Designing a nanobody against a bacterial terminase

The target is a bacterial terminase, possibly a single domain of it: MKPPKYLKRPGRQLFRRIQAEYGITDAGGIALLVRAAECQDRLAAAWKIIDEEGEVTRDRYGNSRLHPAMALEKDARAGFLQAMKQLNLDVEPLKSPGRQGKKF

The starting nanobody, numbered sequentially like the target, is: QVQLQESGGGLVQAGGSLRLSCAASGSIFSLNAVGWYRQAPGKQRELVAHSILGIVTKYADSVKGRFTISRDNAKNTVYLQMNSLKPEDTAVYYCNAEKWDRDGDLVDYWGQGTQVTVSS

The two are predicted to dock like this:
Amino acid sequence: MKPPKYLKRPGRQLFRRIQAEYGITDAGGIALLVRAAECQDRLAAAWKIIDEEGEVTRDRYGNSRLHPAMALEKDARAGFLQAMKQLNLDVEPLKSPGRQGKKF
Amino acid sequence: QVQLQESGGGLVQAGGSLRLSCAASGSIFSLNAVGWYRQAPGKQRELVAHSILGIVTKYADSVKGRFTISRDNAKNTVYLQMNSLKPEDTAVYYCNAEKWDRDGDLVDYWGQGTQVTVSS
Repeated sequence: MKPPKYLKRPGRQLFRRIQAEYGITDAGGIALLVRAAECQDRLAAAWKIIDEEGEVTRDRYGNSRLHPAMALEKDARAGFLQAMKQLNLDVEPLKSPGRQGKKF
Repeated sequence: QVQLQESGGGLVQAGGSLRLSCAASGSIFSLNAVGWYRQAPGKQRELVAHSILGIVTKYADSVKGRFTISRDNAKNTVYLQMNSLKPEDTAVYYCNAEKWDRDGDLVDYWGQGTQVTVSS
């Protein structure tokens, strides 16, 4: 299955990597994978801004502000996680007191 | 730009355990993936475990159920817990990170490696 042409390199790379690794072929799974790939593109865009400009900026009054791209990154990461949960691919063990890391 | 330092390798008896650590520093907010690779003498470097965006985890078939990748974001450290070690696990273990560069290329960064030796 070819990734949609509107995806950028990061999204297309993720799409191909996950599809090859997990063999996703059903229409519902492909739609979720496309959503994850779109989130990857947004993540990469936000990362480029943050790498160049930093996580914190100063406004015109000298106050420190979180860079707006940090919110974009957070939202895109949450969208990626949500797509992976629906695909049952969020296999990172939980780390917390009480040993919830027993979830597989 | 990204520096990776492994520790925790050594000599261990078969059936034993080790935990490898990889401390990451530099421009590390935006890492695409982190992982562990290994290379035995005369063999090609092979994937052991990786974690994409801290969410999607893959293990080599030979280590599934015995090895666990994890991370501590507060310490910027990635771990590989290795249980039920076998002589076949003997190798130099390398920490790896992937990062998208300014030109849109996916670039790999590597640590120096740490030796793991499993005696029978």

All structures and binding effects here are computed, and none has been tested experimentally.

The first mutant changes F to L at position 29 and S to R at 30 in CDR1, and L to I at 53 in CDR2. All three original residues touch the target's W47, and the serine also hydrogen-bonds to its D51. Is predicted binding better, worse or the same as for the starting design?

Result: Better, and this mutant becomes the reference. The pose shifts, and the binder's R30 forms salt bridges with target D51 and E55. Position 29 trades its packing for a backbone hydrogen bond to target R77, while 53 keeps its partners. Charge pairing plausibly helps, though no substitution is tested alone.

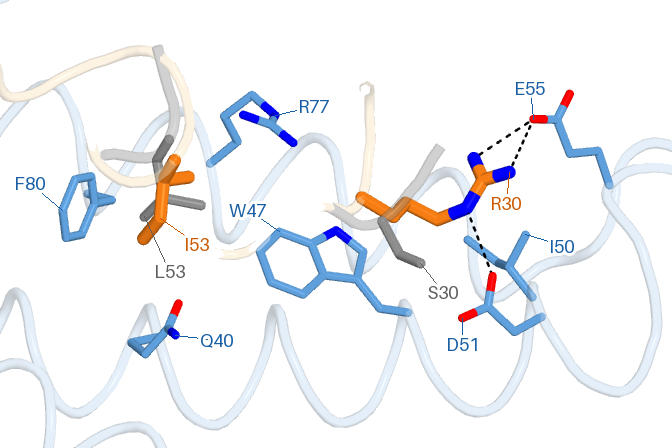
L to I at 53 and S to R at 30 near target W47, D51, E55 and F80, with old side chains gray, new ones orange and target residues blue. Here and below, any dashes link polar atoms that lie close in one sampled model; a bond that most other predictions lack is treated as absent in the text.

In CDR3, G104 makes a backbone hydrogen bond to target R9. Does G to D at position 104 make the nanobody a less effective binder in the model?

Result: No, a more effective one, and this is the new reference. The aspartate keeps that bond, rests against R9 and adds a salt bridge to target K48. A negative charge probably suits a spot near two basic residues.

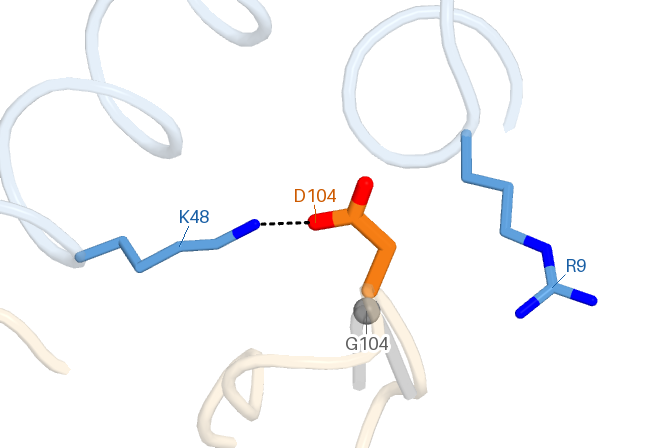
G to D at 104, with target R9 and K48.

Nearby, the binder's L106 lies against target Q13. Is L to V at position 106 expected to improve or spoil binding?

Result: It is expected to spoil it badly, so leucine stays. The mutant cannot be placed reliably on the target. One contact hardly explains so much; perhaps the beta-branched valine alters the shape of CDR3.

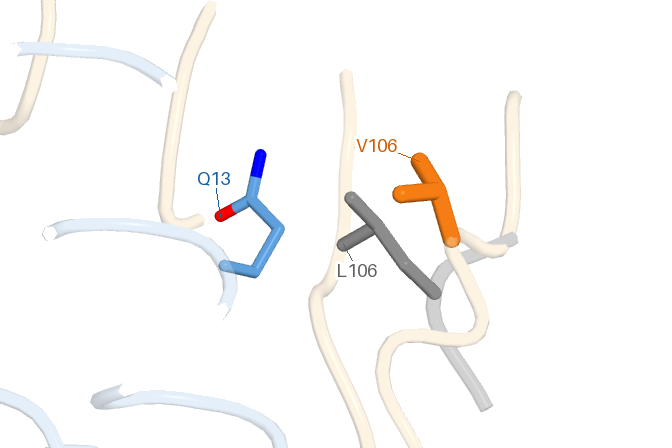
L to V at 106, overlaid on the reference pose beside target Q13.

The binder's R30 pairs with target D51 and E55, its K58 touches E21, and its W100 covers R9, P10, Q13 and A44. How does predicted binding compare after R to F at position 30, K to Y at 58 and W to V at 100?

Result: Far worse, with no dependable pose, and the reference stands. Losing the salt bridges or the broad tryptophan ring could be responsible.

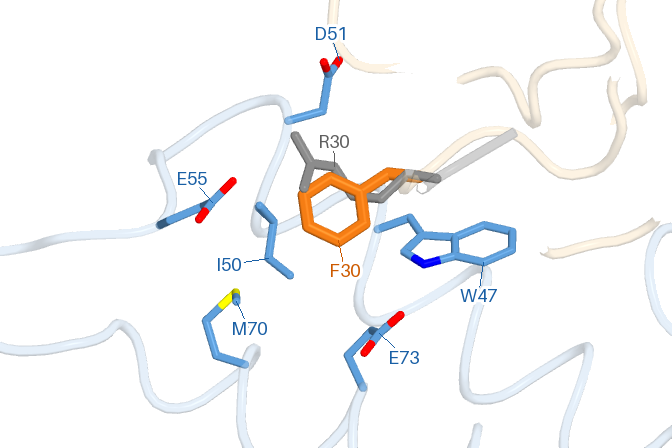
R to F at 30 among target W47, I50, D51 and E55.

The binder's N32, in CDR1, hydrogen-bonds to target Q40, its I53 and I55 share the hydrophobic patch around F80, and its K99 pairs with D51. Do N to F at position 32, I to L at 53, I to M at 55 and K to R at 99 weaken modelled binding?

Result: Yes, greatly, and none is kept. In a shifted pose, the phenylalanine meets target L14 and R17, positions 53 and 55 cover less of the patch, and the arginine only grazes D51. The bulky ring may displace the loops, but the effects cannot be separated.

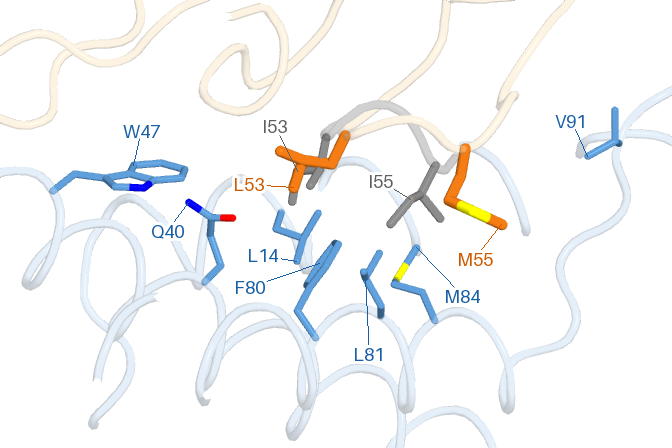
I to M at 55 and I to L at 53 near target W47, F80, L81 and M84.

Is N to S at position 32 alone, shortening the partner of target Q40, predicted to help or harm binding?

Result: It is predicted to do great harm, so asparagine remains. The nanobody adopts a different pose, with the serine just brushing target L81. Serine may be too short to reach Q40, suggesting that this hydrogen bond helps orient the binder.

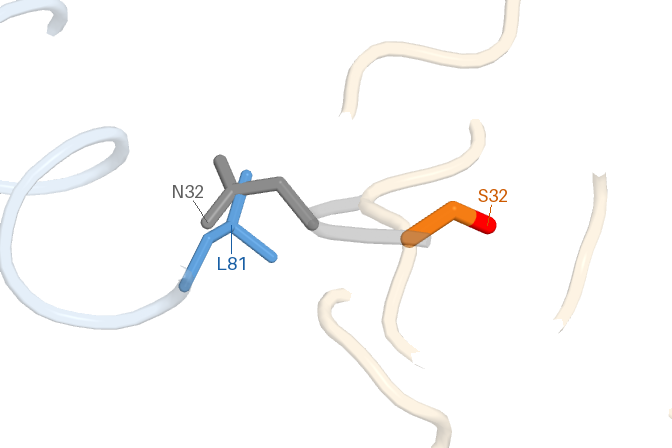
N to S at 32 near target L81, with the old binder overlaid on the new pose.

The binder's L29 has a backbone bond to target R77, while its E98 and D104 pair with R17 and K48. With L to I at position 29, E to K at 98 and D to P at 104, is computed binding better, worse or unchanged?

Result: Far worse, and the reference holds. No trustworthy pose emerges. Lysine might repel target R17, while proline removes a charge and could distort CDR3.

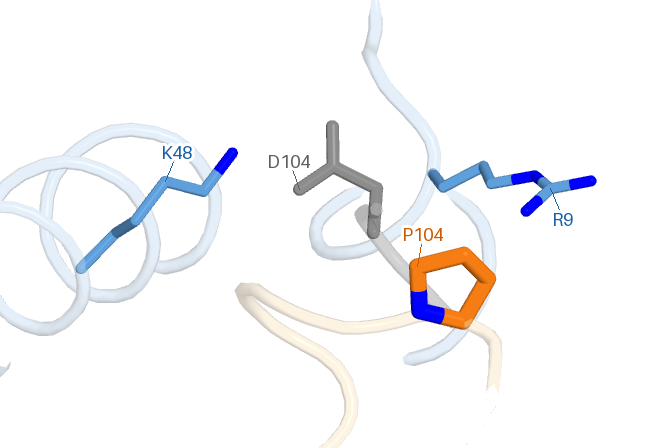
D to P at 104, overlaid on the reference pose with target R9 and K48.

The binder's I53 and I55 both contact target F80, and its D104 engages R9 and K48. Do I to L at position 53, I to M at 55 and D to L at 104 reduce predicted binding?

Result: Yes, sharply, so all are dropped. The methionine leaves target F80 and reaches toward V91, E92 and P93. The salt bridge to K48 disappears, as does the one between binder R30 and target D51. The new contacts apparently cannot replace those lost.

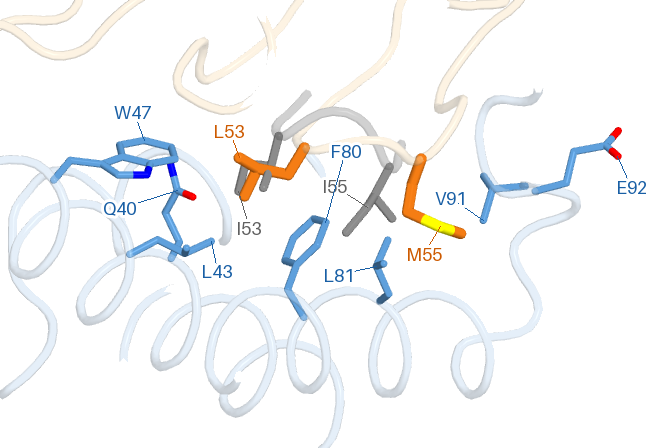
I to M at 55 and I to L at 53 near target L43, F80, V91 and E92.

The binder's R30 pairs with target D51 and E55, its N32 bonds to Q40, and its D105 pairs with R9. Do R to L at position 30, N to L at 32 and D to S at 105 tend to improve or spoil modelled binding?

Result: They spoil it severely in the model, leaving the reference in place. The binder's L30 still lies against target W47 and I50, its L32 makes only glancing contacts, and its S105 hydrogen-bonds to R9. The lost salt bridges and Q40 bond are the likely cost.

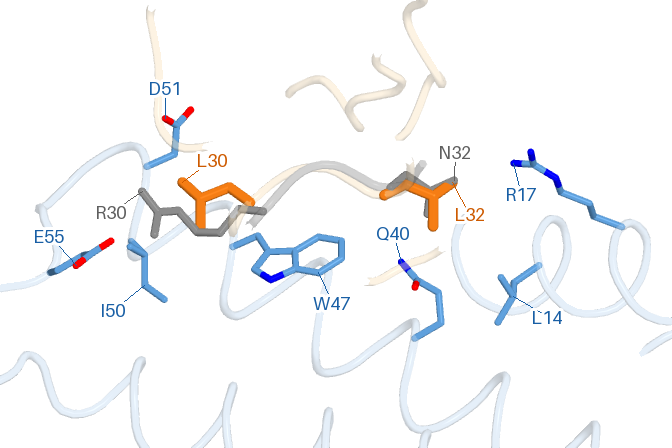
R to L at 30 and N to L at 32 near target Q40, W47, D51 and E55.

In CDR2, S51 and G54 have no lasting target contact, whereas CDR3's E98 pairs with target R17. Where do S to G at position 51, G to Y at 54 and E to I at 98 leave predicted binding?

Result: Far below the reference, which stays. The tyrosine gains contacts with target R77, F80, L81 and L94, but the pose shifts, and the R17 salt bridge and backbone bonds to R77 vanish. Added bulk may cost more than it gains, though the lost charge could also be responsible.

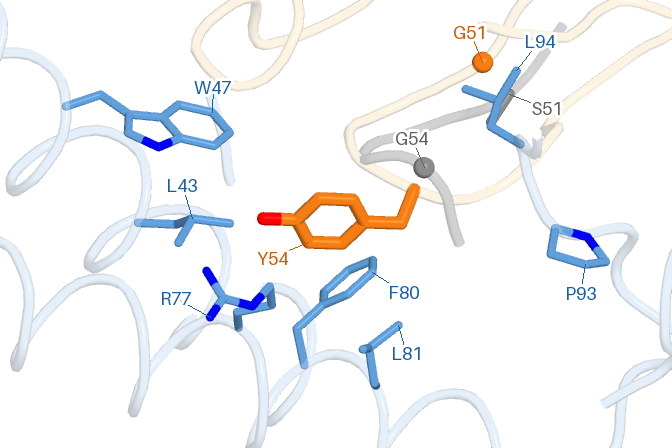
G to Y at 54 and S to G at 51 near target R77, F80, L81 and L94.

In CDR2, I52 rests against target R17. Does I to L at position 52 make the binder less effective in the model?

Result: No, it is about equally effective, and the reference is unchanged. Leucine keeps the R17 contact, probably because it offers similar nonpolar bulk. Neighboring binder residues gain contacts with target D90 and L94, while the binder's W100 loses R9.

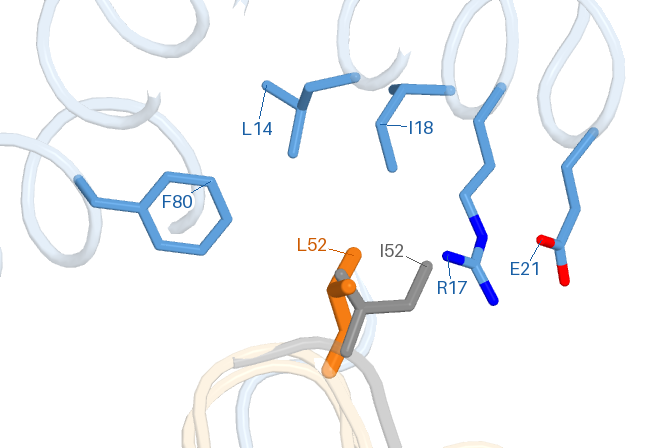
I to L at 52, with target L14, R17, I18 and E21.

The binder's I55 and V56 both lie on target F80 and M84, its T57 makes a backbone hydrogen bond to Y22, and its L106 touches Q13. Do I to L at position 55, V to F at 56, T to K at 57 and L to V at 106 tend to improve or spoil predicted binding?

Result: They spoil it badly in the prediction, and none is carried forward. The model finds no convincing pose. Valine at 106 is very damaging on its own and may account for the loss, so the three CDR2 substitutions cannot be judged.

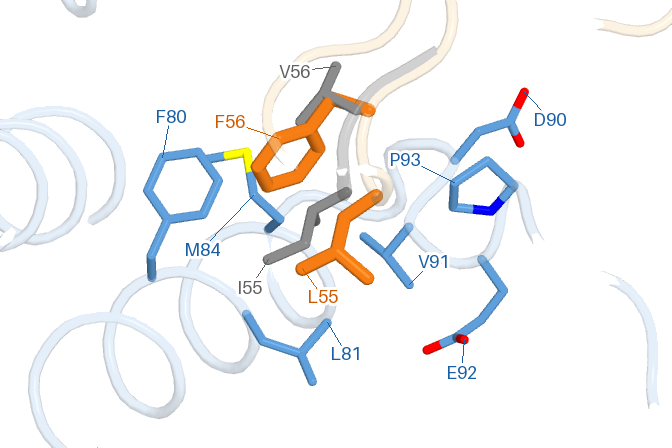
V to F at 56 and I to L at 55, overlaid on the reference pose near target F80, L81, M84 and D90.

In CDR2, K58 leans on target E21. With K to S at position 58, is predicted binding better, worse or the same?

Result: About the same, so the reference keeps lysine. Serine only skims target E21 and Y22, suggesting that the lysine contact contributes little.

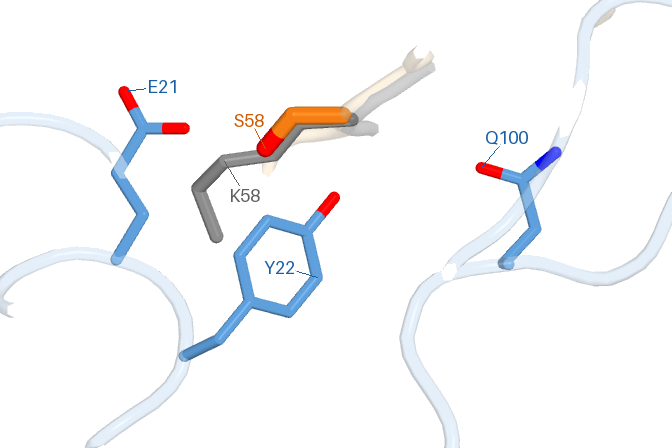
K to S at 58, with target E21 and Y22.

The binder's I52 still sits against target R17. Does I to A at position 52 render the nanobody less effective in the model?

Result: Yes, much less, and isoleucine stays. No reliable pose is found. Since leucine is tolerated here, the position seems to need a sizeable nonpolar side chain, perhaps to cover R17 or to support CDR2.

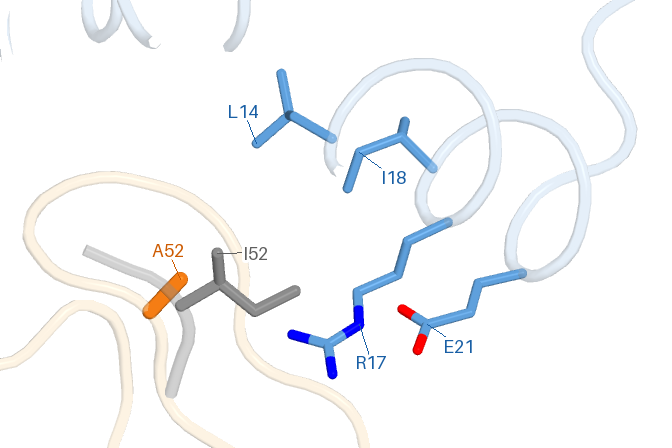
I to A at 52, overlaid on the reference pose with target L14, R17, I18 and E21.

The binder's L29 has a backbone bond to target R77, its I52 and K58 touch R17 and E21, and its W100 spans R9, P10, Q13 and A44. Are L to S at position 29, I to L at 52, K to S at 58 and W to Y at 100 expected to improve or spoil binding?

Result: They are expected to improve it, and this mutant becomes the reference. The tyrosine rests on target P10 and hydrogen-bonds to Q13, while positions 29 and 52 keep their partners. As the pose shifts, binder N32 gains target W47 and binder Y59 gains E92, though binder I53 and L106 lose W47 and Q13. The substitutions at 52 and 58 are each neutral alone, so the gain may come from 29, 100 or the combination.

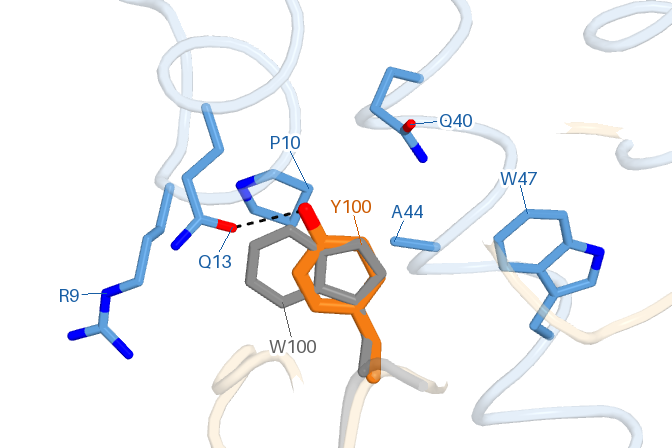
W to Y at 100 near target R9, P10, Q13 and A44.

The binder's I55 now contacts target F80, L81, M84 and D90, its Y100 bonds to Q13, and its D104 pairs with K48. After I to F at position 55, Y to E at 100 and D to S at 104, is computed binding better, worse or the same?

Result: Far worse, with no credible pose, and the reference stands. Phenylalanine may crowd the hydrophobic patch, while the other substitutions remove an aromatic ring and a charge partner. Any of these could be responsible.

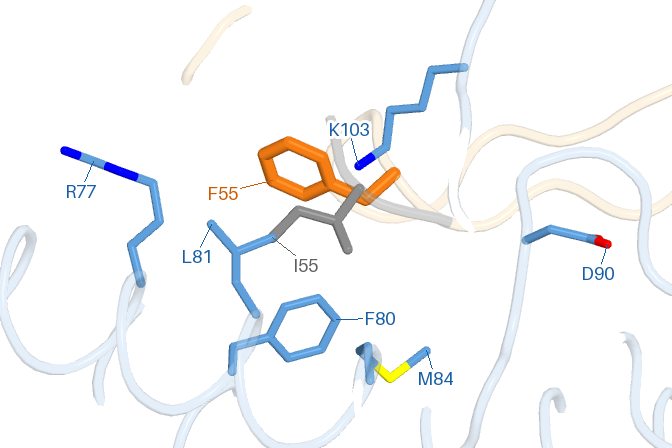
I to F at 55 near target F80, L81, M84 and D90.

The best design overall is the current reference, predicted to bind far better than the start and modelled with a confident interface. It carries F to S at 29, S to R at 30, I to L at 52, L to I at 53, K to S at 58, W to Y at 100 and G to D at 104. Its sequence is: QVQLQESGGGLVQAGGSLRLSCAASGSISRLNAVGWYRQAPGKQRELVAHSLIGIVTSYADSVKGRFTISRDNAKNTVYLQMNSLKPEDTAVYYCNAEKYDRDDDLVDYWGQGTQVTVSS

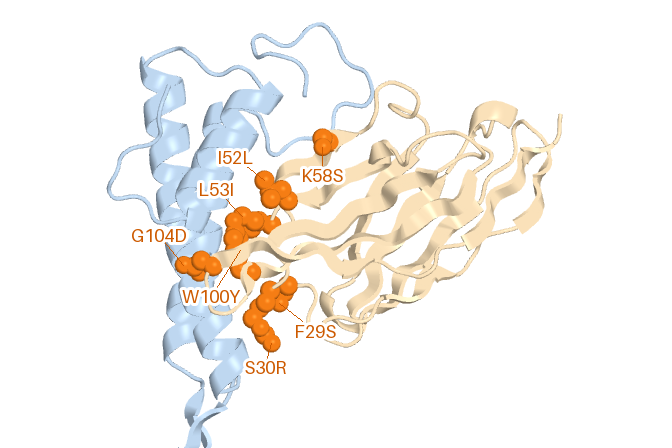
The final complex, with the target pale blue, the binder pale orange and side chains that differ from the start as orange spheres.

Against this target, the predictions favor a hydrophobic CDR2 flanked by matching charges. Binder I53, I55 and V56 cover the patch around target F80, and position 52 suits isoleucine or leucine against R17. Basic binder residues at 30, 99 and 102 meet target D51, E52 and E55, while acidic ones at 98, 104 and 105 meet R17, K48 and R9. The models also favor asparagine at 32 for target Q40, an aromatic ring at 100 over P10, and leucine at 106. Serine is acceptable at 29 and 58.

The clearest things to avoid, each predicted to be very costly alone, are serine at 32, alanine at 52 and valine at 106. Removing the charges at 30, 98, 104 or 105, or placing large rings at 54 to 56, also accompanies poor predictions, but only in mutants with several substitutions, so those warnings are less certain.